Mutating a nanobody against a Bacteroidota thioredoxin

The target is thioredoxin from Bacteroidota: MIAKFKNIINCKRPVLVDFYADWCGPCKQMPPILKQVKSELTENIKIIKVDVDRNPNIASKYKIRSIPTLMLFKDGELKWSGMGVRPASEVKSIVEQYL

The starting nanobody, numbered sequentially like the target, is: QVQLVESGGGSVQAGGSLRLSCAASGQLSDLYAVGWFRQAPGKEREGVAALRITNGIMYYADSVKGRFTVSLDNAKNTVYLQMNSLKPEDTALYYCAAASKKRKRTGPPKKADYWGQGTQVTVSA

In silico complex, binder last:
Amino acid sequence: MIAKFKNIINCKRPVLVDFYADWCGPCKQMPPILKQVKSELTENIKIIKVDVDRNPNIASKYKIRSIPTLMLFKDGELKWSGMGVRPASEVKSIVEQYL
Amino acid sequence: QVQLVESGGGSVQAGGSLRLSCAASGQLSDLYAVGWFRQAPGKEREGVAALRITNGIMYYADSVKGRFTVSLDNAKNTVYLQMNSLKPEDTALYYCAAASKKRKRTGPPKKADYWGQGTQVTVSA
């Protein structure tokens, strides 16, 4: 699982990762925000979700301490992270810095 | 099996603090998450805070973020909810809840395998 994740984030396009879990009320607010970001950036961004309870090794490697957390990767490197729910305009602006 | 017993509820003025305790009997190793829910009169039960036992990851409802802290004392098998800067809107019956490792995790996040009886928190203006 962690090796597959490393292959996914090793990408020329920015990869935005939503770290989430069950039993997380605020995590439910993230999907519509990410749908809006995807609709605006289309093929310029790749968006994936990682369940921290089903992927404990990934959560540990990236030191996830709270959820939801967004992380932005490019060429396998972490470029930005943010804890908590964030507006689509903020997320889009951050991704545009790495296009 | 796991039994959960809450304590520490009571009445407090706005701006005050309370610490809720949830004593678990049985093996915490059977659980992957523990947390707190609340239900105010006439409202649906909502998740307040949770701790993932397996990896230490926490979540908080937006309405309590920065004011409430969930923690676990493994030696005492007790989960705590420290509630600071309390508001009248925090008045509710607070339940300790837990999710078992053996449960399939495809259901809604509102579900838990074990529930306490609840402890009342009342916050006066």

All structures and binding effects described here are computed, not measured.

The first mutant changes isoleucine 57 to phenylalanine and lysine 111 to aspartate. Ile57, in CDR2, rests against target Val52, Ile64, Ser66 and Ile67, while Lys111, in CDR3, makes a backbone hydrogen bond to target Trp23. As long as both mutations are included, the binder is predicted to underperform the starting design, which remains the working design. No reliable pose emerges, so neither mutation can be singled out.

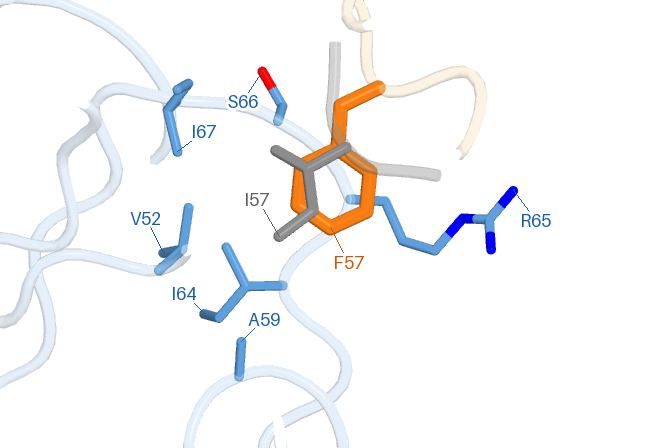
Isoleucine 57 to phenylalanine near target Val52, Ile64 and Ile67, with the old side chain gray, the new one orange and target residues blue. Dashes in these pictures mark polar contacts in a single prediction; the discussion ignores those that don't recur across predictions.

The next mutant changes leucine 28 to isoleucine, alanine 33 to valine and methionine 58 to serine. In CDR1, Leu28 has no steady contact and Ala33 touches target Trp23; Met58 pairs its backbone with target Arg65 and Ile67. Once these mutations are made, binding is expected to increase, and this becomes the working design. Ser58 keeps the pairing, and Val33 may fill the space beside Trp23 better. Binder Tyr32 and Arg52 gain polar contacts with target Asp22, while Arg52 and Pro109 lose hydrogen bonds to Trp23.

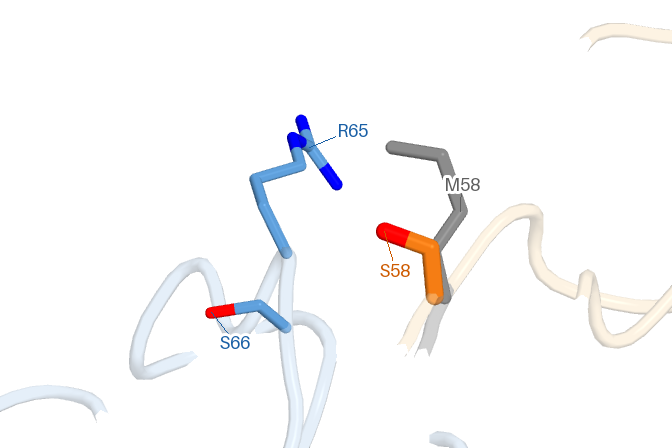
Methionine 58 to serine beside target Arg65 and Ser66.

Alanine 112 to valine enlarges a CDR3 residue lying against target Trp23. What this does to predicted binding is leave it about as it is, and Ala112 stays. Valine touches the same ring, apparently with little to add.

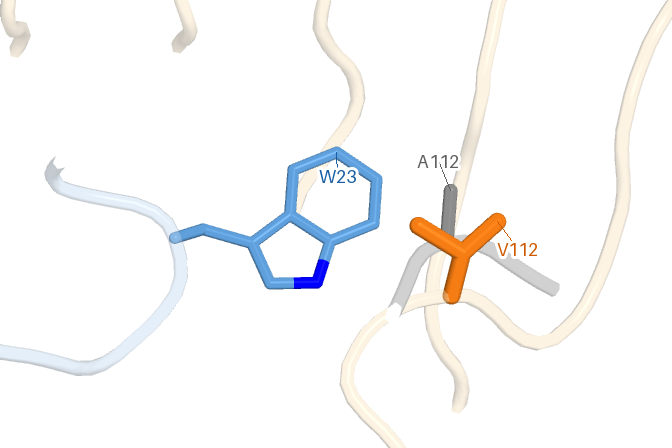
Alanine 112 to valine beside target Trp23.

Another mutant changes tyrosine 32 to lysine, isoleucine 57 to tyrosine, glycine 107 to proline and proline 109 to phenylalanine. Tyr32 contacts target Asp22 and Asp53, and Ile57 lies against target Val52 and residues 64 to 67. In CDR3, Gly107 has no steady contact and Pro109 grazes Asp22. What the set does, basically, is reduce predicted binding sharply, and it is dropped. Without a dependable pose, the cause is unclear.

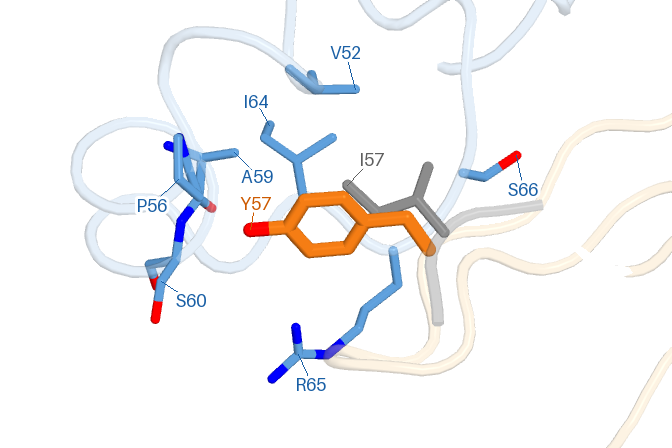
Isoleucine 57 to tyrosine near target Val52, Ala59 and Ile64.

Proline 109 to phenylalanine is now made alone, at the position grazing target Asp22. When binding is examined, the result is a large predicted gain, giving a new working design. The pose shifts, and Phe109 forms a backbone-to-backbone hydrogen bond with target Trp23. Binder Arg52 settles against Trp23 and Pro108 against target Lys28, though Tyr32 and Phe37 lose contacts. Replacing proline frees a backbone NH and loosens the loop, which may permit the new bond. The previous loss presumably came from the other mutations.

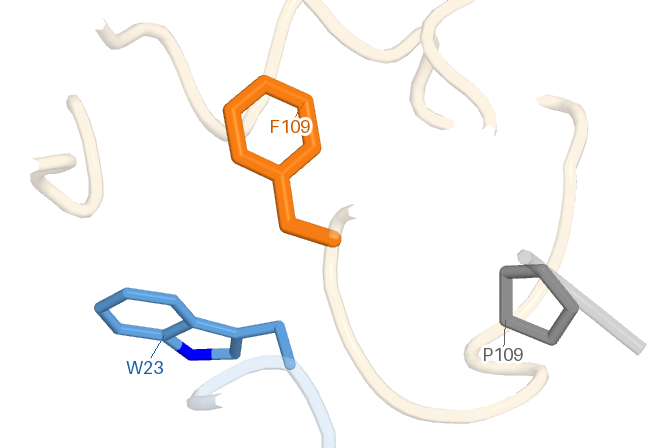
Proline 109 to phenylalanine beside target Trp23, with the old binder laid onto the new pose.

Alanine 50 to phenylalanine and tyrosine 59 to lysine both alter CDR2. Ala50 brushes target Trp23, and Tyr59 covers target Trp23, Cys24, Pro26 and Ile67. Given these mutations, the mutant is expected to fall far short of the working design, and it is discarded. No reliable pose is found. Phenylalanine may crowd Trp23, and lysine is probably a poor substitute for a ring on this largely nonpolar patch.

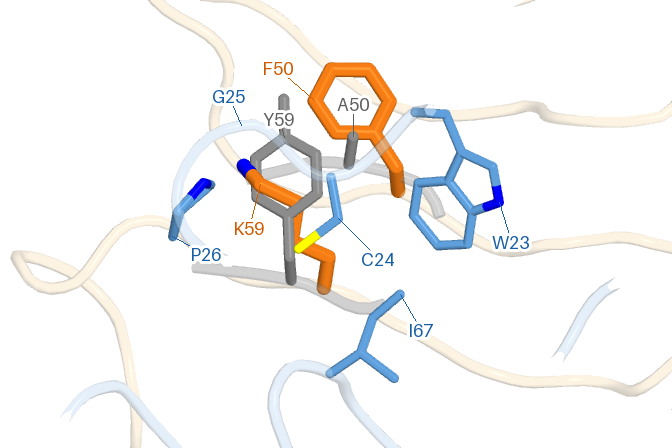
Tyrosine 59 to lysine and alanine 50 to phenylalanine near target Trp23, Pro26 and Ile67.

The next mutant changes valine 33 to isoleucine, isoleucine 57 to tyrosine, serine 58 to methionine and arginine 105 to lysine. Val33 touches target Trp23, Ile57 touches target Val52 and Ile67, Ser58 bonds to the backbone of target Arg65 and Ile67, and Arg105 in CDR3 has no steady contact. With these included, the binder is predicted to underperform badly, so the working design stands. The pose is again uncertain, but an aromatic residue at 57 is a recurring suspect.

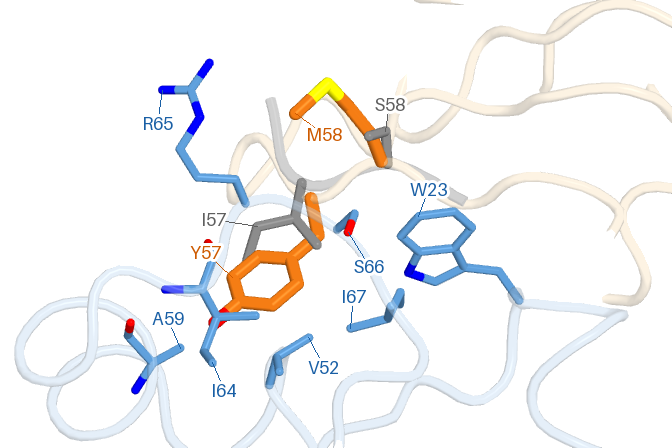
Isoleucine 57 to tyrosine and serine 58 to methionine near target Val52, Arg65 and Ile67, with the mutant laid onto the earlier design's pose.

Isoleucine 53 to valine and asparagine 55 to threonine in CDR2 accompany proline 108 to threonine and lysine 110 to glutamate in CDR3. Only Pro108 has steady contacts, with target Gly25 and Lys28. Once all are made, binding is expected to increase, and all are carried forward. Thr108 brushes target Asp22 and Trp23, Glu110 brushes Gly25, and binder Tyr32 gains a hydrogen bond to target Asp53. That bond may help, as may less positive charge near Lys28.

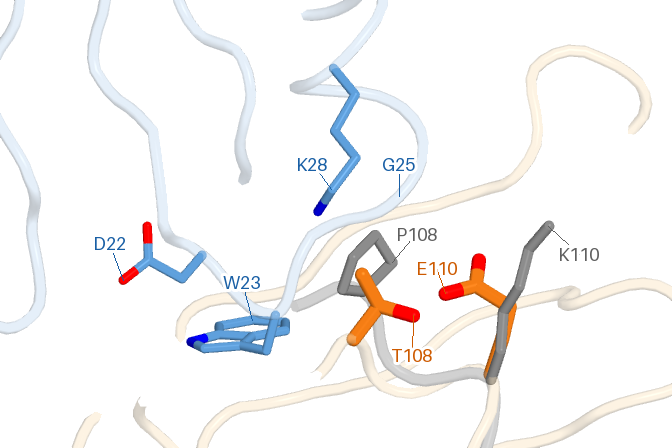
Proline 108 to threonine and lysine 110 to glutamate near target Asp22, Trp23, Gly25 and Lys28.

Alanine 99 to isoleucine and lysine 111 to glutamate change CDR3 residues that now lack steady contacts. What the pair does to predicted binding is strengthen it, and both join the working design. Ile99 just reaches target Trp23, binder Tyr32 leaves that ring, and Glu111 makes no steady contact. These contacts do not explain the gain.

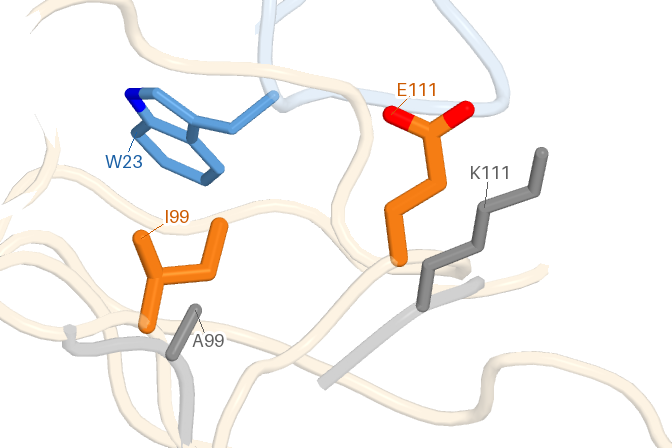
Alanine 99 to isoleucine and lysine 111 to glutamate near target Trp23.

Serine 58 to methionine restores the original residue where the backbone pairs with target Arg65 and Ile67. What it does, basically, is leave predicted binding as it was, and Ser58 stays. Methionine keeps the pairing and adds contact with target Ser66, suggesting that the backbone matters more here than the side chain.

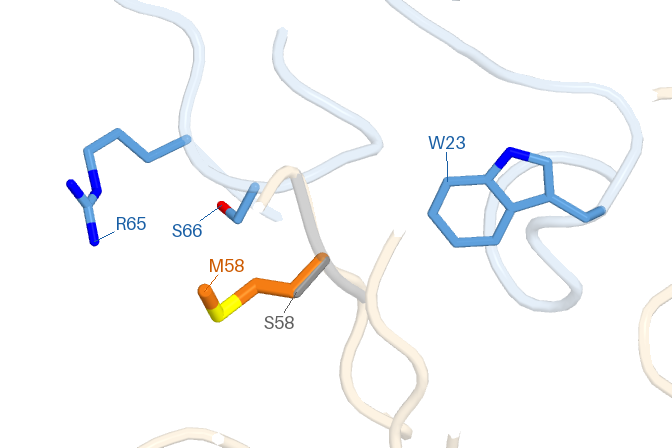
Serine 58 to methionine near target Trp23, Arg65 and Ser66.

Another mutant changes alanine 50 to serine, threonine 55 to valine, tyrosine 59 to histidine and threonine 106 to serine. Ala50 and Thr106 flank target Trp23, Tyr59 spans target Trp23, Cys24, Pro26 and Ile67, and Thr55 has no steady contact. The result for binding is a large predicted loss, and the mutant is set aside. The pose shifts: His59 retains only Pro26, Ser50 and Ser106 loosen from Trp23, and Ser58 loses its backbone pairing. New contacts from binder Val55 and Arg52 apparently cannot offset the thinner packing around Trp23.

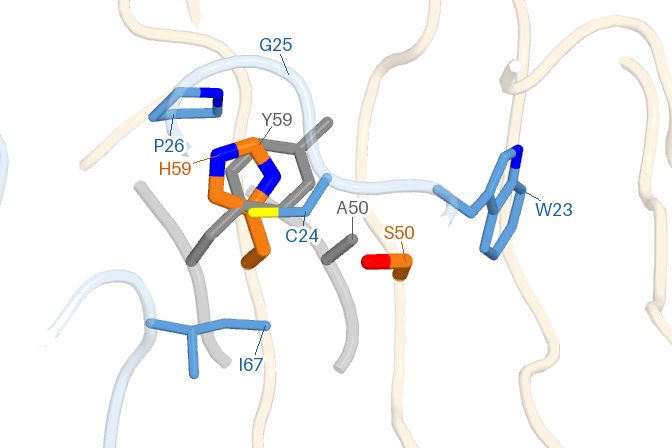
Tyrosine 59 to histidine and alanine 50 to serine near target Trp23, Cys24, Pro26 and Ile67.

Threonine 55, glycine 56 and serine 58 each go to tyrosine, together with phenylalanine 109 to glutamine. Thr55 has no steady contact, Gly56 grazes target Arg65, Ser58 pairs with target Arg65 and Ile67, and Phe109 bonds to target Trp23. Given these mutations, the mutant is expected to fall well short in binding, and none is kept. The tyrosines add contacts with target Pro56 and Arg65, but Gln109 lacks the Trp23 bond, and framework Lys65 loses its bond to target Met83. Simply lacking proline at 109 seems insufficient.

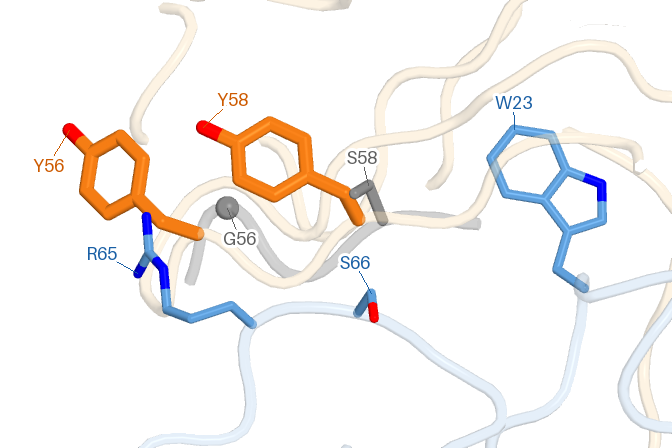
Serine 58 to tyrosine and glycine 56 to tyrosine near target Trp23, Arg65 and Ser66.

The next mutant changes leucine 31 to phenylalanine, threonine 55 to serine, isoleucine 57 to tyrosine and serine 58 to methionine. Leu31 in CDR1 and Thr55 lack steady contacts, Ile57 meets target Val52, Ser66 and Ile67, and Ser58 provides the backbone pairing. With these included, the binder is predicted to trail the working design by far, and it is dropped. Tyr57 reaches target Trp23, Ala59 and Ile64, but both it and binder Tyr59 lose Ile67. Since Met58 alone is neutral and positions 31 and 55 still make no steady contact, Tyr57 is the likeliest cause.

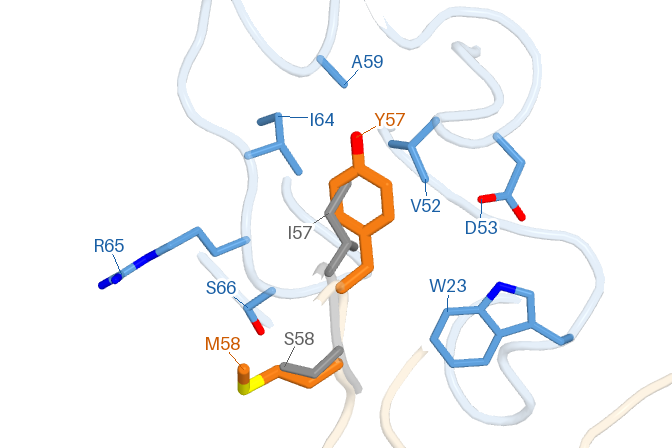
Isoleucine 57 to tyrosine and serine 58 to methionine near target Trp23, Val52, Ala59 and Ile64.

Alanine 50 to phenylalanine is paired with threonine 55 to phenylalanine. Ala50 sits against target Trp23, while Thr55 has no steady partner. Once both are made, binding is expected to decrease steeply, and neither is kept. No trustworthy pose results, consistent with too little room for a ring at 50, though that mutation is never tested alone.

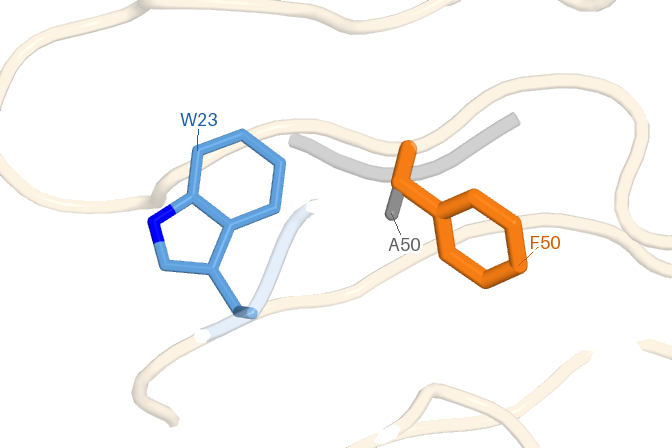
Alanine 50 to phenylalanine beside target Trp23.

Another mutant changes isoleucine 57 to leucine, glycine 107 to asparagine, threonine 108 to serine and phenylalanine 109 to histidine. Ile57 meets target Val52, Ser66 and Ile67, Gly107 and Thr108 skim target Asp22 and Trp23, and Phe109 bonds to Trp23. What the set does to predicted binding is weaken it greatly, so the working design stands. Leu57 spreads its contacts and Asn107 hydrogen-bonds to target Lys28, but His109 has no steady contact. Losing the Trp23 bond is again a plausible cause.

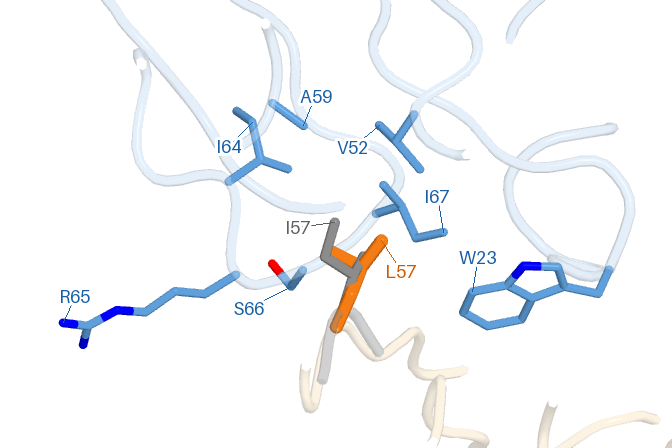
Isoleucine 57 to leucine near target Trp23, Val52, Ile64 and Ile67.

Tyrosine 32 to phenylalanine removes the hydroxyl from a residue hydrogen-bonded to target Asp53. What this does, basically, is leave predicted binding unchanged, and Tyr32 stays. Phe32 only brushes target Trp23 and Asp53, so the bond appears dispensable.

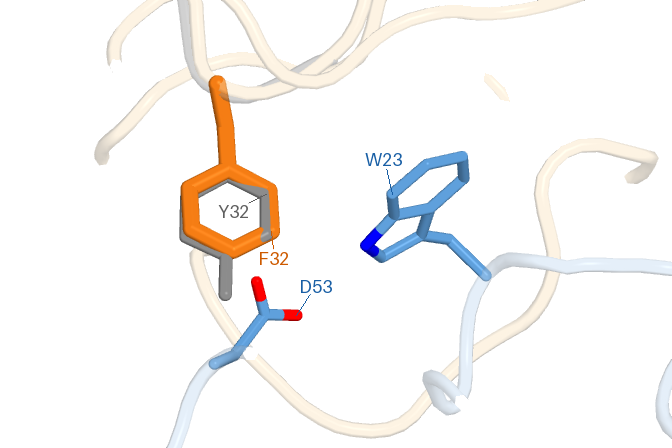
Tyrosine 32 to phenylalanine near target Trp23 and Asp53.

The best design is the working design completed by Ile99 and Glu111, predicted to bind far better than the starting one: QVQLVESGGGSVQAGGSLRLSCAASGQISDLYVVGWFRQAPGKEREGVAALRVTTGISYYADSVKGRFTVSLDNAKNTVYLQMNSLKPEDTALYYCAAISKKRKRTGTFEEADYWGQGTQVTVSA

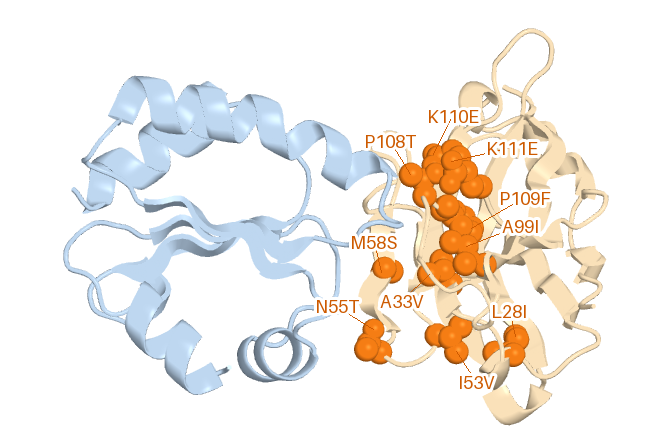
The whole final complex, with the target pale blue, the binder pale orange and side chains that differ from the start as orange spheres.

The predictions favor a binder that encloses target Trp23, using compact side chains at 33, 50 and 106, a broad tyrosine at 59, and Arg52, which also forms a salt bridge with target Asp53. Phenylalanine at 109, bonded to Trp23 through its backbone, has the clearest individual support. Along target Arg65 to Ile67, they favor isoleucine at 57 and backbone pairing at 58, where serine or methionine serves. They disfavor aromatic residues at 50 and 57, lysine or histidine at 59, and glutamine or histidine at 109, although each of these was tested only alongside other mutations.